User: What surface does my minibinder cover on this GntR family transcriptional regulator from Ruminococcus?

Target: MFQIDAMSREPVYEQIIHQMEQFILTDVLQPEAQIPSVRSVSMTNSINPRTILKAYTELDARGLIQSVPGKGYYVCADAQQKLLEKGREKMKDLTEMLTALAMAGVTKEEITACVEQAFTEAKELQKGGSQA

Starting binder: SVEEQIAADRRHGMRVLRRMQRRLAARAKTPEGREEAAQLSSFIGEIVEHALEERAEEYRRRQ

Predicted complex (target, then binder):
Amino acid sequence: MFQIDAMSREPVYEQIIHQMEQFILTDVLQPEAQIPSVRSVSMTNSINPRTILKAYTELDARGLIQSVPGKGYYVCADAQQKLLEKGREKMKDLTEMLTALAMAGVTKEEITACVEQAFTEAKELQKGGSQA
Amino acid sequence: SVEEQIAADRRHGMRVLRRMQRRLAARAKTPEGREEAAQLSSFIGEIVEHALEERAEEYRRRQ
Repeated sequence: MFQIDAMSREPVYEQIIHQMEQFILTDVLQPEAQIPSVRSVSMTNSINPRTILKAYTELDARGLIQSVPGKGYYVCADAQQKLLEKGREKMKDLTEMLTALAMAGVTKEEITACVEQAFTEAKELQKGGSQA
Repeated sequence: SVEEQIAADRRHGMRVLRRMQRRLAARAKTPEGREEAAQLSSFIGEIVEHALEERAEEYRRRQ
């Protein structure tokens, strides 16, 4: 089991980005859904508004949400598609990582168990609780 | 029915939310990390509740 130092965490704004991406992928945040304003969210939690704005700005730059003047932020119509396409581009990186693990002596059976766990987790996060 | 769709969406949203909140809490090993996890947990809770409430209103408006 690989151990990671819990004190070495990503900056908060990056964590916000990852959480929002998960909500889009799991259809919790649907296309065209309104996202609470930076001010509104900042007033109800202790996260610095500049940190939230940084996360929203990056999500906007990635084409996942968009600012509508006078209305706030909304999930882009194609946000889920963009995330799925980006995920598939990572398949090359996965192959390289798996190759390195195999060369280091990790067995195919160990890797397969990891894959099975990942799909079980994904299935539990999908709408309806089953894989389409 | 609209009511069944609203309930299904809420169950799904809350299932995702609770799992993500558990993951945040599980990563917290220090007092500072626990405070950060609590802040993030509150943030994502507000995001999910807002999304569910807005979607429920949209379903009812279209009925």

Advisor: Its two helices cover a hydrophobic patch around the target's Met20, Phe23 and Pro36, bordered by polar side chains and exposed loop backbone. All structures and binding effects here are computed predictions, not measurements.

User: Label the binder mutant Leu40 to Lys plus Glu54 to Leu as a gain, loss or neutral for binding.

Advisor: A large predicted loss. Leu40 originally rests against target Gln15, and Glu54 hydrogen-bonds to the target's Gln34 backbone. The mutant cannot be placed reliably. Adding charge at the first site or removing the bonding group at the second could be responsible.

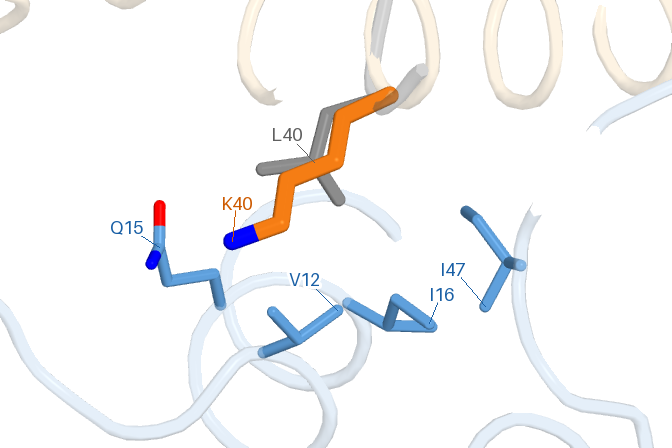
Leu40 to Lys overlaid on the earlier pose, with the old side chain gray, the new one orange, and target residues including Gln15 and Ile16 blue. Throughout, dashed lines are the polar contacts of just the one model drawn; the text goes by what most predictions agree on, which may be fewer bonds.

User: With Arg19 to Met and Ala51 to Ile, is binding tightened or loosened?

Advisor: Greatly loosened, by the look of the prediction, with no dependable pose. Methionine cannot keep Arg19's salt bridge to target Glu121, while isoleucine adds bulk where Ala51 grazes target Val28 and Leu29. Their effects cannot be separated.

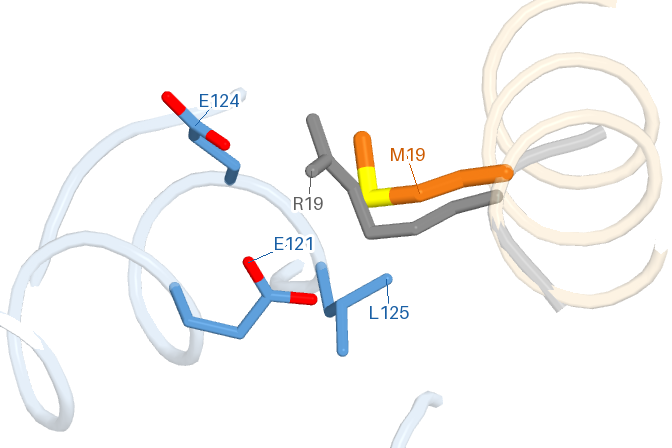
Arg19 to Met overlaid near target Glu121, Glu124 and Leu125.

User: Is Gln39 to Asn with Phe43 to Val an upgrade or a downgrade?

Advisor: A steep predicted downgrade. Gln39 lies against target Ser46 and Ile47, and Phe43 nestles among target Ile16, Met20, Val41, Ile47 and Ile52. The new contacts are uncertain, but shortening both side chains plausibly leaves this largely hydrophobic surface underfilled.

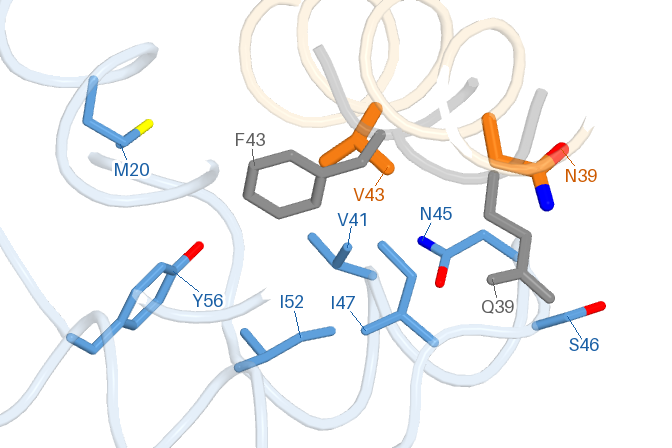
Phe43 to Val and Gln39 to Asn overlaid near target Met20, Val41, Ser46 and Ile47.

User: Does Arg55 to Trp weaken the interaction?

Advisor: Yes, it is predicted to weaken sharply. Arg55 hydrogen-bonds to target Gln30 and the backbone of Asp27 and Val28. No trustworthy pose emerges, though tryptophan's large, rigid rings may fit this loop poorly.

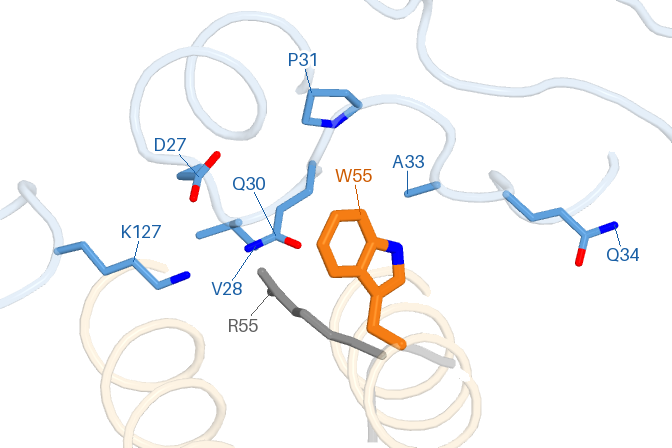
Arg55 to Trp overlaid near target Asp27, Val28 and Gln30.

User: Judge Arg15 to Gln: does binding drop?

Advisor: Yes, predicted binding drops steeply. Arg15 donates hydrogen bonds to the target backbone at Glu124 and Gln126. Shorter, neutral glutamine may not reach, but without a reliable pose that remains an inference.

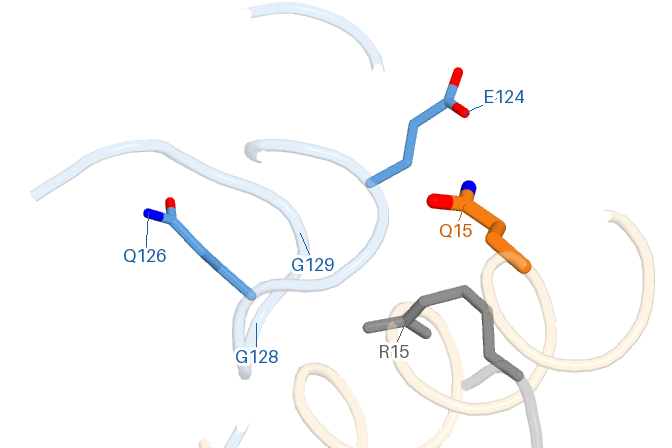
Arg15 to Gln overlaid near target Glu124 and Gln126.

User: True or false: Arg23 to Tyr with Glu36 to Leu would boost affinity.

Advisor: False; expected affinity goes far down. Tyrosine cannot reproduce Arg23's salt bridge to target Glu121. Glu36 touches target Val12, seemingly a reasonable neighbor for leucine, but the mutant's placement is unresolved and neither edit is isolated.

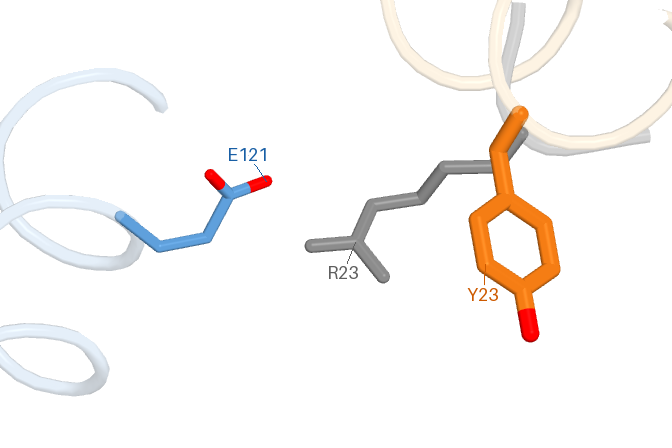
Arg23 to Tyr overlaid near target Glu121.

User: Gain, loss or neutral: Asp9 to Glu with Arg55 to Asp?

Advisor: A large computed loss, with no clear docking position. Asp9 pairs with target Lys127, and glutamate retains the necessary charge. Aspartate at 55, however, is short and negative, probably a poor match for the target backbone oxygens that arginine reaches.

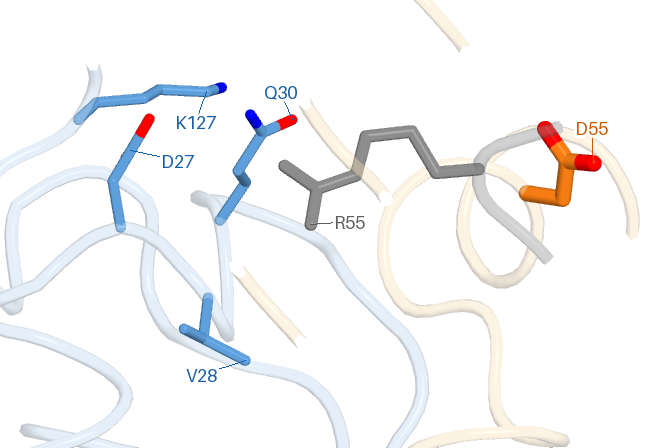
Arg55 to Asp overlaid near target Asp27, Val28, Gln30 and Lys127.

User: Do Leu24 to Lys and Leu40 to Lys tighten or loosen binding?

Advisor: They loosen it greatly in the prediction, leaving the pose uncertain. Leu24 only brushes target Gln15 and Gln19, while Leu40 sits against that same Gln15. Both mutants containing Lys40 fare badly, suggesting charge is unwelcome there, although each has another edit. The starting binder remains the best design so far.

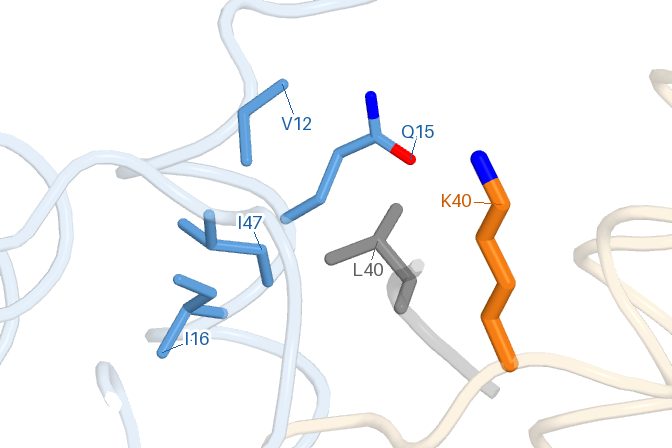
Leu40 to Lys overlaid near target Val12, Gln15, Ile16 and Ile47.

User: Is Ile44 to Leu an upgrade or a downgrade?

Advisor: A predicted upgrade, and it carries forward. Both side chains contact target Gln19 and Phe23, but leucine branches farther from the backbone, which may let the helix settle better. Binder Gln39 gains a hydrogen bond to the target's Ser46 backbone, Leu40 meets target Ile16, and Ser42 meets target Asn45. Binder Glu46 loses its hydrogen bond to target Thr44.

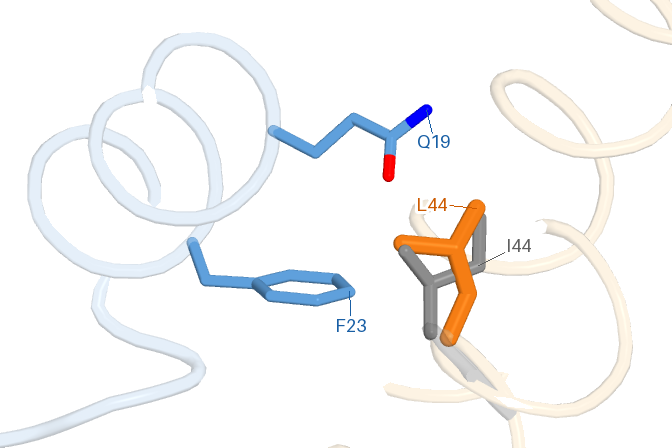
Ile44 to Leu beside target Gln19 and Phe23.

User: Does adding Arg19 to Tyr and His50 to Phe weaken the interaction?

Advisor: No, the modelled interaction tightens, and both edits stay. Tyr19 keeps contact with target Leu125 while giving up salt bridges to Glu121 and Glu124. Phe50 loses histidine's hydrogen bond to the target's Gln34 backbone but touches Ile35 as well as Gln34 and Pro36. Better nonpolar packing may outweigh the lost polar contacts, though neither edit earns the credit alone.

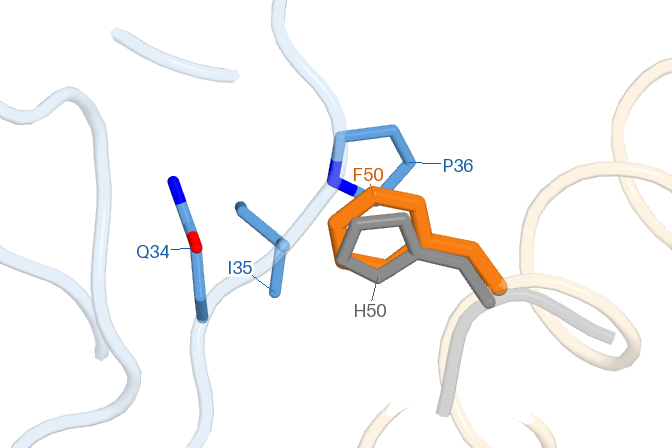
His50 to Phe beside target Gln34, Ile35 and Pro36.

User: Judge Arg15 to Leu with Ile47 to Leu: does binding drop?

Advisor: Yes, it is predicted to fall far below the best design so far. Arg15 by now only skims target Glu124 and Gln126, and its replacement contacts target Leu125. Leu47 keeps isoleucine's target partners: Met20, Phe23, Leu29 and Pro36. These contacts do not explain the drop.

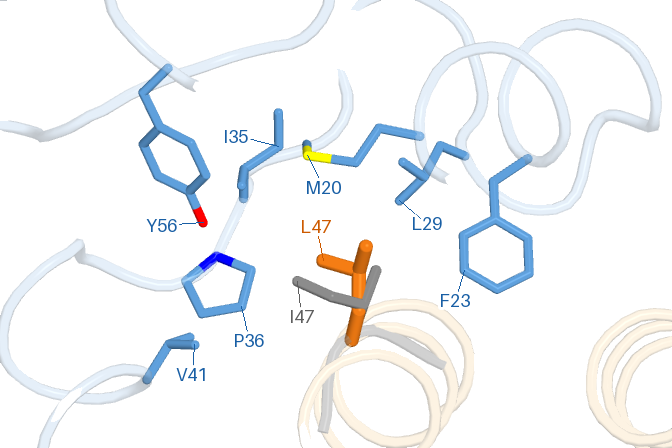
Ile47 to Leu beside target Met20, Phe23, Leu29 and Pro36.

User: True or false: Arg23 to Lys with Glu46 to Gln would boost affinity.

Advisor: True, predicted affinity goes up, and both join the best design so far. Arg23 has no stable partner at this stage, whereas Lys23 forms a salt bridge with target Glu121. Glu46 is again hydrogen-bonded to target Thr44; Gln46 instead bonds to target Ser40 and Asn45 while resting against Val41 and Thr44. An amide both donates and accepts hydrogen bonds, which may suit this polar rim. Binder Ser42 and the Phe43 backbone also gain bonds to target Asn45. Either edit could drive the improvement.

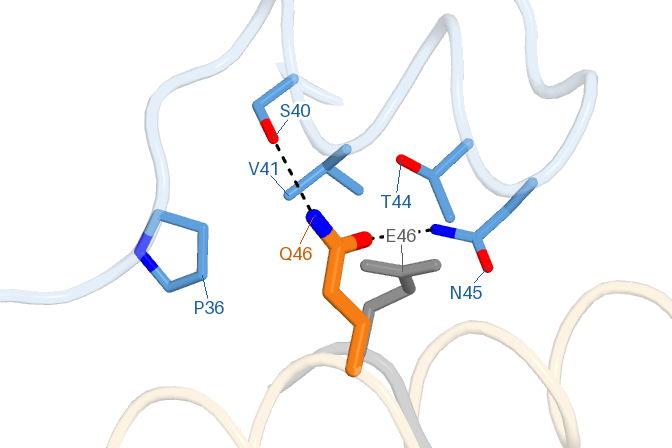
Glu46 to Gln beside target Ser40, Val41, Thr44 and Asn45.

User: Label Phe50 to Asn with Arg55 to Val: gain, loss or neutral?

Advisor: A heavy predicted loss, without a credible pose. Asparagine lacks the ring that covers target Gln34 through Pro36, and valine is probably too short to follow arginine toward target Gln30. Together they may leave these loops poorly covered.

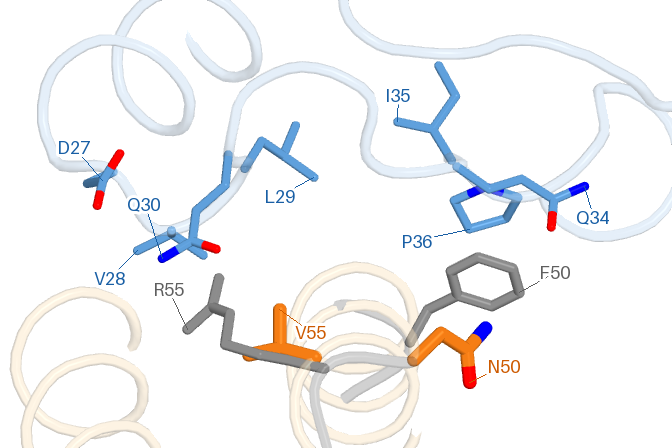
Arg55 to Val and Phe50 to Asn overlaid near target Gln30, Gln34 and Pro36.

User: With Met20 to Leu and Phe43 to Ile, is binding tightened or loosened?

Advisor: Much loosened, going by the prediction. Binder Met20 normally contacts target Gln19, Gln22 and Phe23, and Phe43 contacts target Ile16, Gln19, Met20 and Val41. The mutant shifts position, putting Leu20 against target Ala100 and leaving Ile43 without a consistent partner. Shorter, branched side chains may fail to fill the central patch.

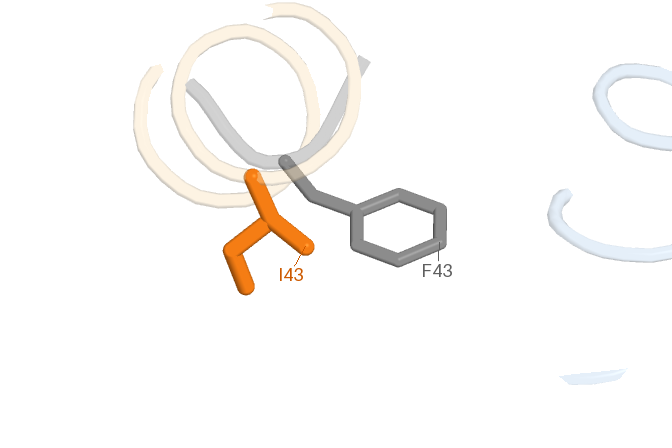
Phe43 to Ile, with the old binder overlaid on the new pose and no target residue near enough to draw.

User: Is Leu44 to Thr with Gln46 to Trp an upgrade or a downgrade?

Advisor: A major predicted downgrade. Thr44 still touches target Phe23 but trades packing against Gln19 for a hydrogen bond. Trp46 spreads over target Pro36, Ser40, Val41, Thr44 and Asn45 without glutamine's hydrogen bonds. Meanwhile, binder Val16 loses target Phe23 and Tyr19 loses target Glu121, so the new contacts may come at the first helix's expense.

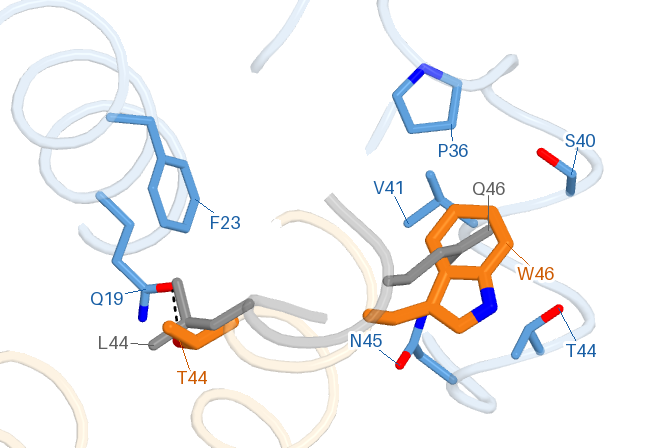
Gln46 to Trp and Leu44 to Thr beside target Gln19, Phe23, Ser40 and Asn45.

User: Does Leu44 to Met with Arg55 to His weaken the interaction?

Advisor: No, the computed interaction is essentially unaffected, and the edits are not kept. Met44 contacts target Gln19 and Phe23 as leucine does. His55 stays against target Gln30 but lacks arginine's hydrogen bonds, while binder Val48 gains contact with target Val28. Those bonds seem dispensable here, unless other changes compensate.

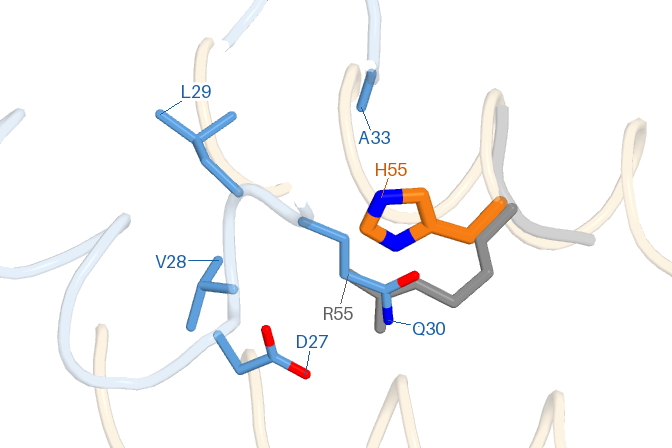
Arg55 to His beside target Asp27, Val28 and Gln30.

User: Which design is best overall, and what does this target want?

Advisor: The best combines Arg19 to Tyr, Arg23 to Lys, Ile44 to Leu, Glu46 to Gln and His50 to Phe. It is predicted to bind far better than the start, with a confidently modelled interface.

Final binder: SVEEQIAADRRHGMRVLRYMQRKLAARAKTPEGREEAAQLSSFLGQIVEFALEERAEEYRRRQ

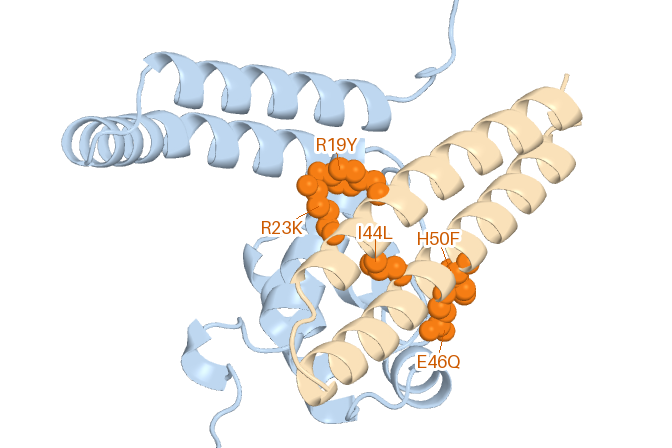
The final complex, with the target pale blue, the binder pale orange and the changed side chains as orange spheres.

The predictions favor a hydrophobic center of binder Val16, Met20, Phe43, Leu44 and Ile47 over the target's Met20 and Phe23. Shape matters: leucine beats isoleucine at 44, while methionine appears tolerated.

Around that center, they favor aromatic rings at binder positions 19 and 50, lysine at 23 facing target Glu121, and glutamine at 46 facing target Ser40 and Asn45, though this evidence comes from paired edits. They also favor keeping binder Arg15 and Arg55, with histidine a possible substitute at 55.

They disfavor glutamine at 15 and tryptophan at 55. Less directly, paired edits argue against lysine at 40, smaller branched residues at 43, and aspartate or valine at 55.